# Designing a minibinder for a CarD-like protein

A tryptophan on a helix is the most distinctive residue of this site, which also takes in a strand and a glycine-rich loop. The target is a bacterial CarD-like/TRCF RNAP-interacting domain-containing protein, and the binder is a 63-residue minibinder.

Target sequence: MILTVGTKVNYPCQGPCVIGPVVKKVVEGKPTRFYHLVVLDGGGGELFVPVDKAEALGIRRLLKRSEIPKLLDQLKKAARTAGAATAKNWKQRTVDNLRLFTSGSASDLAKVVESLTDLSETKALSPSEKWTLERARKLLVCEISEVMGKTKSAVAEQLDNALKAREKRNEEAGTRSGSDSQPNQGVMRRA

Starting design: SEEELIKKAKEIAKKKGKKLFVKKGGKKSKKVKVFILSKNFVFRVSFKPSPDFFMQILLLLLQ

The predicted pose of the binder on its target:
Amino acid sequence: MILTVGTKVNYPCQGPCVIGPVVKKVVEGKPTRFYHLVVLDGGGGELFVPVDKAEALGIRRLLKRSEIPKLLDQLKKAARTAGAATAKNWKQRTVDNLRLFTSGSASDLAKVVESLTDLSETKALSPSEKWTLERARKLLVCEISEVMGKTKSAVAEQLDNALKAREKRNEEAGTRSGSDSQPNQGVMRRA
Amino acid sequence: SEEELIKKAKEIAKKKGKKLFVKKGGKKSKKVKVFILSKNFVFRVSFKPSPDFFMQILLLLLQ
Repeated sequence: MILTVGTKVNYPCQGPCVIGPVVKKVVEGKPTRFYHLVVLDGGGGELFVPVDKAEALGIRRLLKRSEIPKLLDQLKKAARTAGAATAKNWKQRTVDNLRLFTSGSASDLAKVVESLTDLSETKALSPSEKWTLERARKLLVCEISEVMGKTKSAVAEQLDNALKAREKRNEEAGTRSGSDSQPNQGVMRRA
Repeated sequence: SEEELIKKAKEIAKKKGKKLFVKKGGKKSKKVKVFILSKNFVFRVSFKPSPDFFMQILLLLLQ
């Protein structure tokens, strides 16, 4: 994978970046060529990644505009397996979500959002699960915003609408097996 | 609790075999300079601390 200056890419867990000029740095006595990435989150963070490790780290070009509707449609679909998010034990869910969250795939990131949103409808999320969900949502919003040229708030609204449609379809399909009137102890209300 | 978050980040960096350098500005600067050195990447930023900022740092350390 060859990335030229000005190319926009996704760095897993950090979101959209723009490629700057290749730089040479000495790391532990070895001259190494690095891609220079500037994270597009407004924080001004910079990453320097060895050119030969970029693909293995999950760095990819941003999605095409034509792929954004497919991603939003994925979010709208009902869960394919009844109670999938609540059927797994806590440890297996964490491992699966971490793998998906770190893969660099936008579809995998959407699966994390789907899984944790579904879980939140039947039980209280842990602090780490809440943060993971919010981070995954933010990363999707950032990439879609960069690709479509829309504001982050407009994209966040599109994402929320997709997830509301998903929730309704899950209820219609009866896939929320843990929602049998048990009180939500410790669950914080959300909009 | 900024100091507690930096202490935790340094502990995680040590466990993960990464080097974390944090330099606070003087009394007049609210920005914090952060460098993370890893075999897979180098990260640097000069940024006002926030919860999102520290979580960004933690994610890079756990990578």

Every structure here, and every gain, loss or tie, is computed rather than measured. Each step makes replacements in the current lead, the best design so far, and is compared with it.

## The binder's second helix and tail

Q: How does L60F/Q63E compare with the starting design in predicted affinity?

A: It falls short. F60, in the binder's second helix, reaches the target's Y11 and L47 as well as Q14, which L60 already touches. At the tail, however, Q63 hydrogen-bonds to the target's Y11 and lies against it, whereas E63 only grazes the target's L57. Losing that link may outweigh the larger ring's contacts, though the replacements are not tested apart.

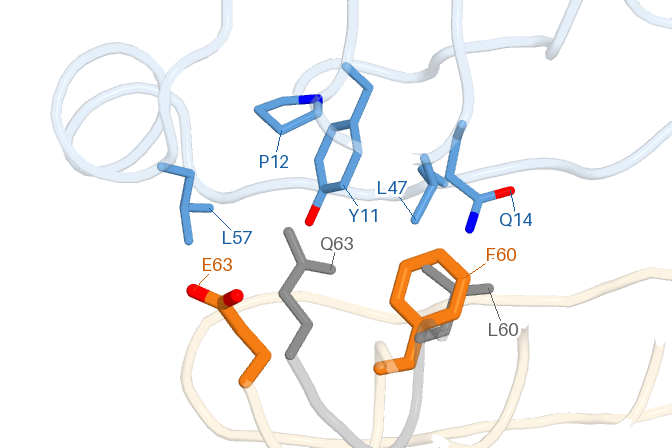
L60F/Q63E near the target's Y11, Q14, L47 and L57, with old side chains gray, new ones orange and target residues blue. Dashes in these pictures mark polar contacts in a single prediction; the discussion ignores those that don't recur across predictions.

## The binder's third strand and the loop before it

Q: Does F41Y/R44E show enhanced predicted affinity over the current lead?

A: No, greatly diminished. The binder's R44 pairs its backbone with the target's E46 and forms a salt bridge to it. E44 reverses the charge, bridging to the target's K25 and pairing with F48 instead. The binder shifts, Y41 trades the target's L47 for K53, and the binder's loop loses its hydrogen bonds to K53. Repulsion from the target's E46 plausibly helps upset the strand pairing.

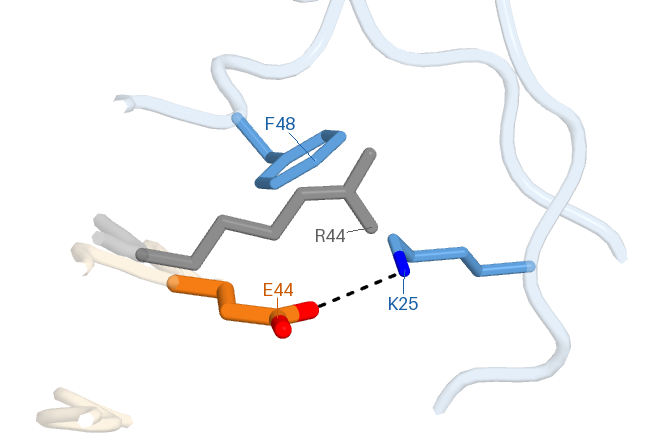
R44E beside the target's K25 and F48, with the old binder laid onto the new pose.

Q: Is K39Y/R44Q predicted to hold the target more firmly than the current lead does?

A: No, less firmly. Y39 finds no steady partner, where the backbone of K39 hydrogen-bonds to the target's K53. Neutral Q44 still touches the target's F48 but gives up both the salt bridge and the backbone bond to E46, and again the binder shifts. This suggests that position 44 benefits from a positive charge, although Y39 may share the blame.

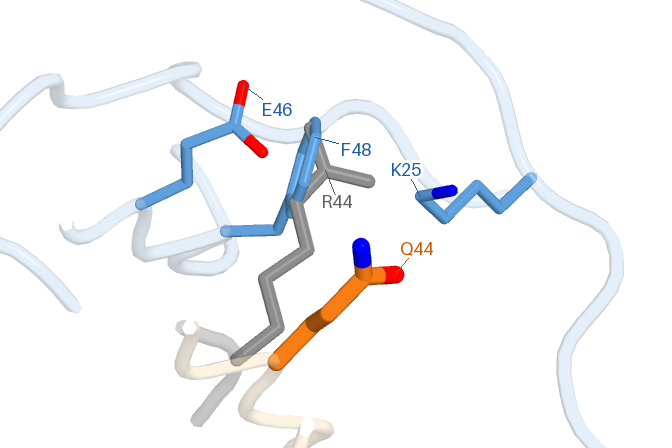
R44Q near the target's K25, E46 and F48, with the old binder laid onto the new pose.

Q: Is predicted binding preserved in F41L/F47Y?

A: No, it is sharply reduced. The binder's F41 rests on the target's L47, while the smaller L41 only brushes F48. Y47 has a fainter contact with the target's G43 than F47 does, and the binder's V42 and F43 also lose contacts. The hydrophobic fit along the strand seems to loosen. The current lead is still the starting design.

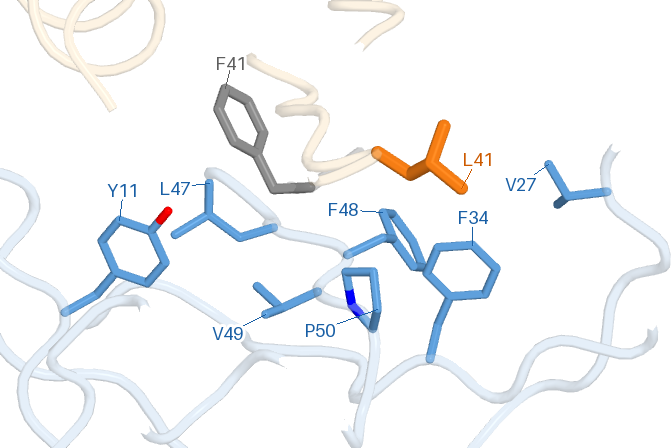
F41L among the target's Y11, L47, F48, V49 and P50.

## Loop, helix and strand

Q: Is K39P/Q56R a poorer predicted binder than the current lead?

A: No, it is a better one, and it becomes the current lead. P39 keeps the backbone hydrogen bond to the target's K53 and may stiffen the loop. In the helix, Q56 hydrogen-bonds to the target's Q14 and D41. R56 keeps the first bond and turns the second into a salt bridge, while lying against the target's like-charged R135. Either the charge pairing or a steadier loop could explain the gain.

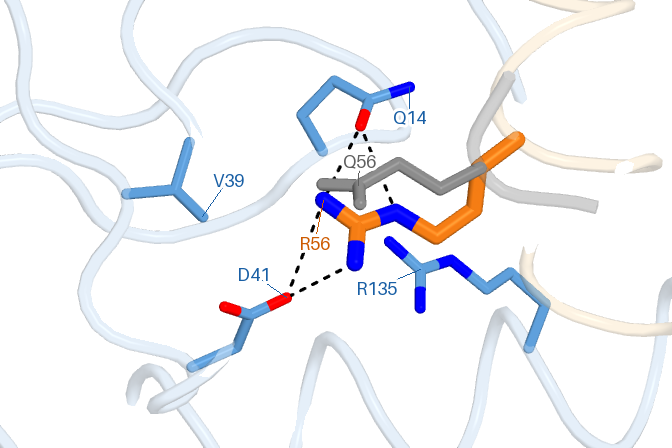
Q56R near the target's Q14, D41 and R135.

Q: How does F41V compare with the current lead in predicted affinity?

A: It falls far short. In place of a ring seated on the target's L47, the short valine makes only glancing contact with Y11 and the stretch from L47 to P50. Since this replacement comes alone, it shows that the phenylalanine matters in this design, probably by filling hydrophobic space.

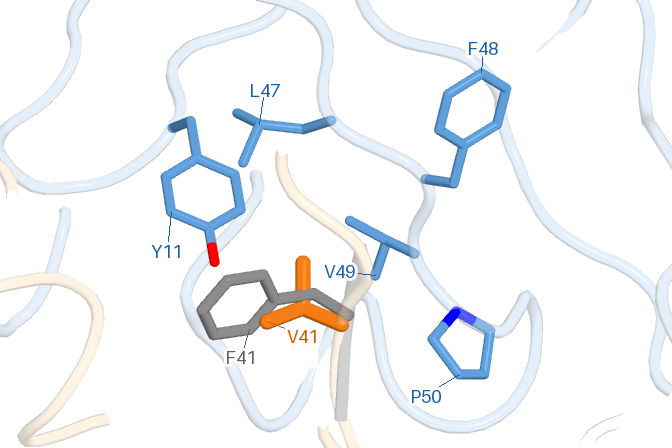
F41V facing the target's Y11 and L47 through P50.

Q: Does F47Q show enhanced predicted affinity over the current lead?

A: Yes, enhanced, and Q47 is carried forward. Here both the old and new side chains, on the binder's third strand, merely skim the target's G43, so the contacts do not explain the gain. A polar residue may simply suit a spot that offers a ring little to lean on.

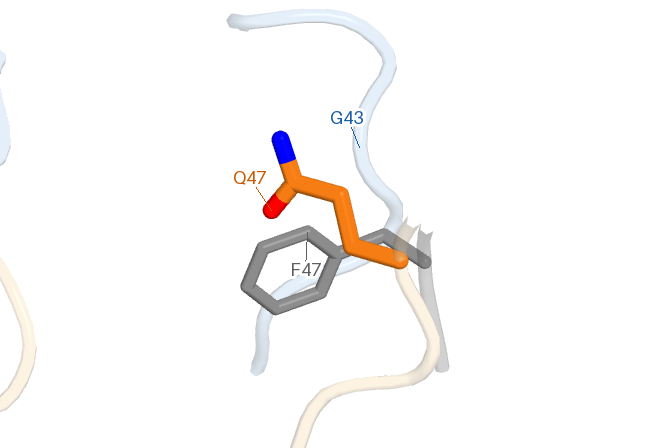
F47Q beside the target's G43.

## Around the target's L47

Q: Is F41V/F43Y predicted to hold the target more firmly than the current lead does?

A: No, about as firmly, so neither replacement is kept. This time V41 sits against the target's Y11 and L47. Y43 keeps the contact that F43 makes with the target's L47 and adds G45, while the binder's N40 loses its hold on K53. The tyrosine may compensate for the small valine, but Q47 is also new since F41V was tried alone.

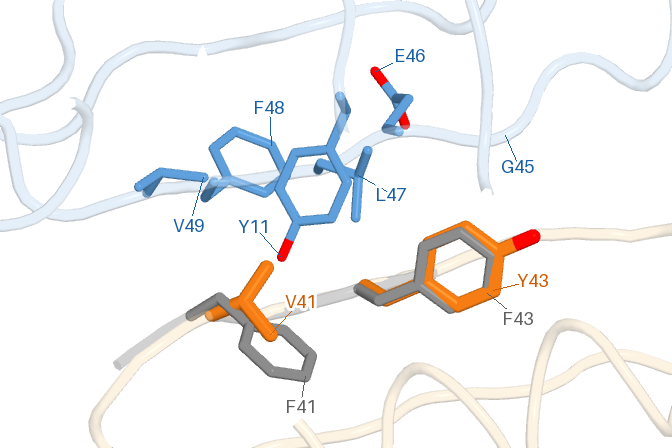
F41V/F43Y near the target's Y11, G45 and L47.

Q: Is predicted binding preserved in F41I/F43Y?

A: Yes, essentially preserved, and the current lead stays. I41 only grazes the target's L47 and its surroundings, while Y43 maintains contact with L47. Again a smaller side chain at binder position 41 is tolerated alongside Y43, even without a snug fit of its own.

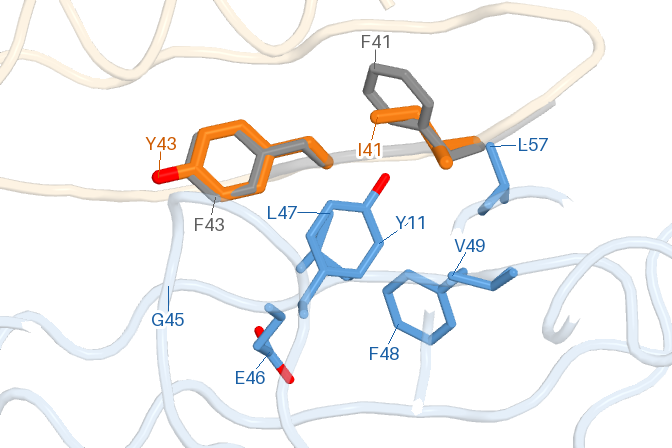
F41I/F43Y near the target's Y11, L47, V49 and L57.

Q: Is F43H/D52L a poorer predicted binder than the current lead?

A: Yes, much poorer. H43, smaller and more polar than phenylalanine, hardly reaches the target's L47. In the current lead, the helix residue D52 hydrogen-bonds to the target's W131 and forms a salt bridge with R135. L52 lies against the target's W131 and E134 but can make neither polar link. Both losses could contribute.

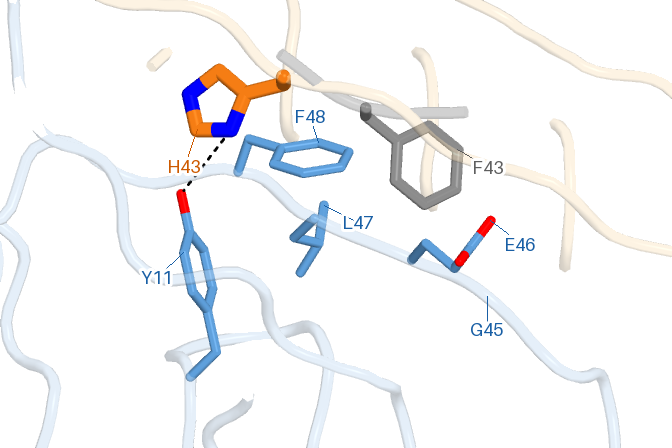
F43H near the target's G45, E46 and L47.

Q: How does F43S/D52E compare with the current lead in predicted affinity?

A: It falls far short. S43 leaves the target's L47 and only brushes F48 and V49. E52 keeps the negative charge, yet loses the links to the target's W131 and R135 and ends up near the like-charged D41. The binder shifts, and its loop lets go of the target's K53. Charge alone may not suffice at position 52, although losing the ring at 43 could itself account for the drop.

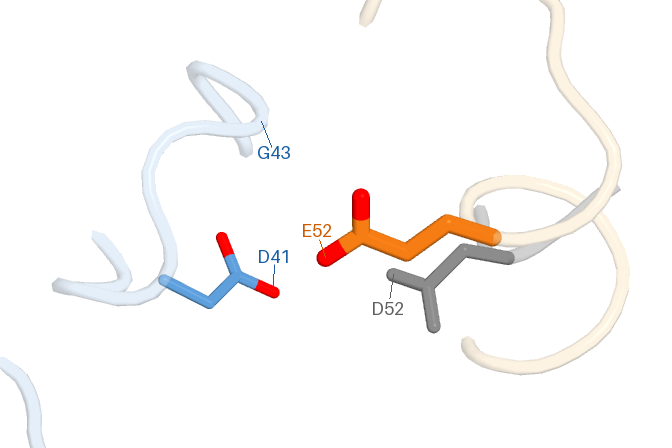
D52E near the target's D41 and G43, with the old binder laid onto the new pose.

## The flanks of the paired strands

Q: Does N40H/L60V show enhanced predicted affinity over the current lead?

A: No, greatly diminished. The binder's N40 hydrogen-bonds to the target's K53 and nestles against K53 and L57, whereas H40 makes only faint contacts. The neighboring P39 and F41 lose their partners too. V60 scarcely reaches the target's Q14, while L60 covers both Q14 and Y11. The bulkier loop residue and the shorter helix residue each appear to fit less well.

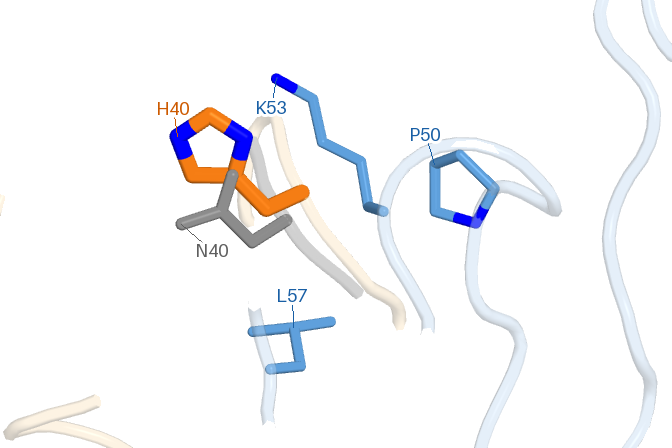
N40H near the target's P50, K53 and L57.

Q: Is R44K/S46Y predicted to hold the target more firmly than the current lead does?

A: No, about as firmly, and the pair is not adopted. K44 keeps the backbone bond to the target's E46 and the contacts with E46 and F48, though the salt bridge is gone. Y46, like S46, just skims the target's G43. Set beside the glutamate and glutamine variants, this suggests that positive charge and intact strand pairing matter more than the bridge itself.

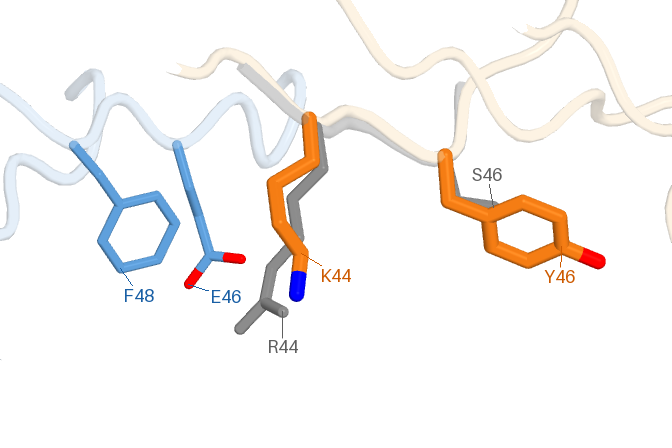
R44K/S46Y with the target's E46 and F48.

## The target's W131 and hydrophobic strand

Q: Is predicted binding preserved in F43Y/P51Y?

A: Preserved and improved, so both replacements enter the current lead. Y43 rests on the target's L47 as F43 does. In the binder's helix, P51 has no steady partner, but Y51 settles against the target's W131. The binder's Q63 gains a hydrogen bond to the backbone of the target's L57, while R56 loses its bond to Q14. The new aromatic contact is an appealing explanation, but neither tyrosine is tested alone.

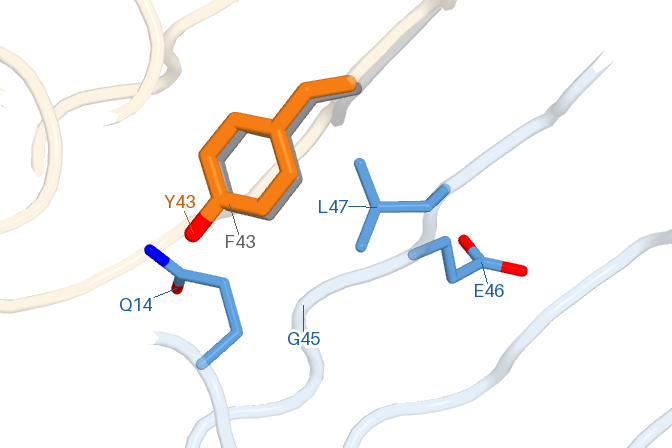
F43Y near the target's Q14, G45, E46 and L47.

Q: Is V42I a poorer predicted binder than the current lead?

A: No, an equivalent one, and V42 stays. Both residues pair their backbone with the target's F48 and lie against its ring. Isoleucine also reaches the target's K25, to no clear benefit. Either branched side chain seems to suit this strand position.

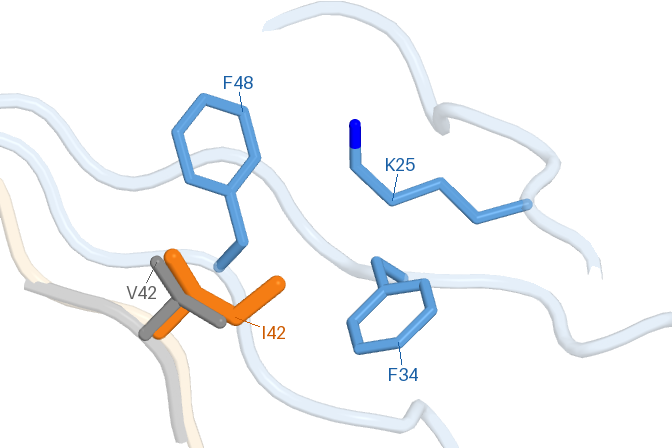
V42I near the target's K25, F34 and F48.

Q: How does F41V/V42I compare with the current lead in predicted affinity?

A: It matches closely and is not adopted. V41 keeps contact with the target's L47, which the binder's L60 now touches too, and I42 adds the target's F34 while staying paired with F48. Valine at 41 is again tolerated in a design carrying Y43 and Q47, so its cost appears to depend on the surrounding residues.

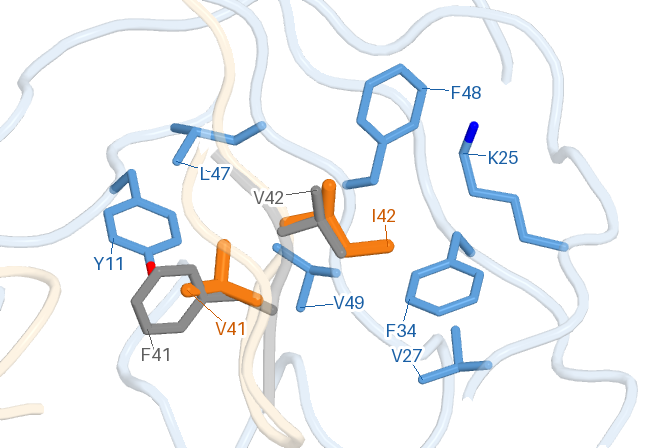
F41V/V42I near the target's Y11, F34, L47 and F48.

## What this target wants

The best design overall carries K39P, F43Y, F47Q, P51Y and Q56R. It is predicted to bind far better than the start, and its interface is modelled with confidence.

Final design: SEEELIKKAKEIAKKKGKKLFVKKGGKKSKKVKVFILSPNFVYRVSQKPSYDFFMRILLLLLQ

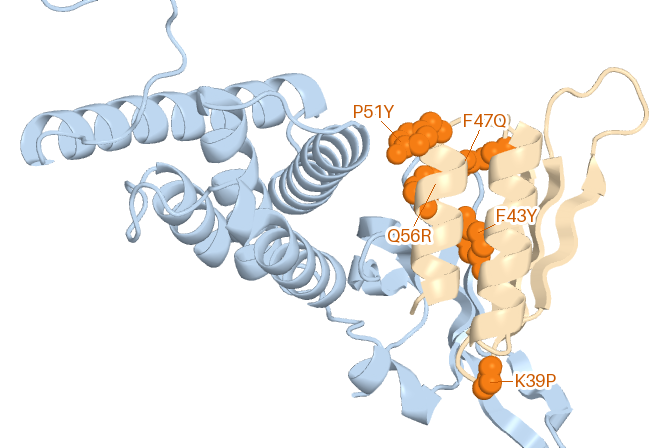
The final complex, with the target pale blue, the binder pale orange and the side chains that differ from the start as orange spheres.

The predictions favor a binder strand that pairs with the target's E46 and F48, using valine or isoleucine at binder position 42 and arginine or lysine at 44. Over the target's L47, they favor phenylalanine or tyrosine at 43 and phenylalanine at 41, where valine or isoleucine holds up only in designs with Y43 and Q47. At binder position 47, glutamine does better than phenylalanine. In the preceding loop, P39 and N40 hold the target's K53.

On the helix side, the favored binder surrounds the target's W131 with Y51, the hydrophobic M55 and L59, and a hydrogen bond from D52. Its R56 pairs with the target's D41, and its L60 and Q63 meet the target's Y11.

The predictions discourage an acidic or neutral residue at binder position 44, histidine or serine at 43, tyrosine or leucine at 41, and replacing N40, D52, L60 or Q63. These warnings come from paired replacements, so each is less certain than the outcome of its pair.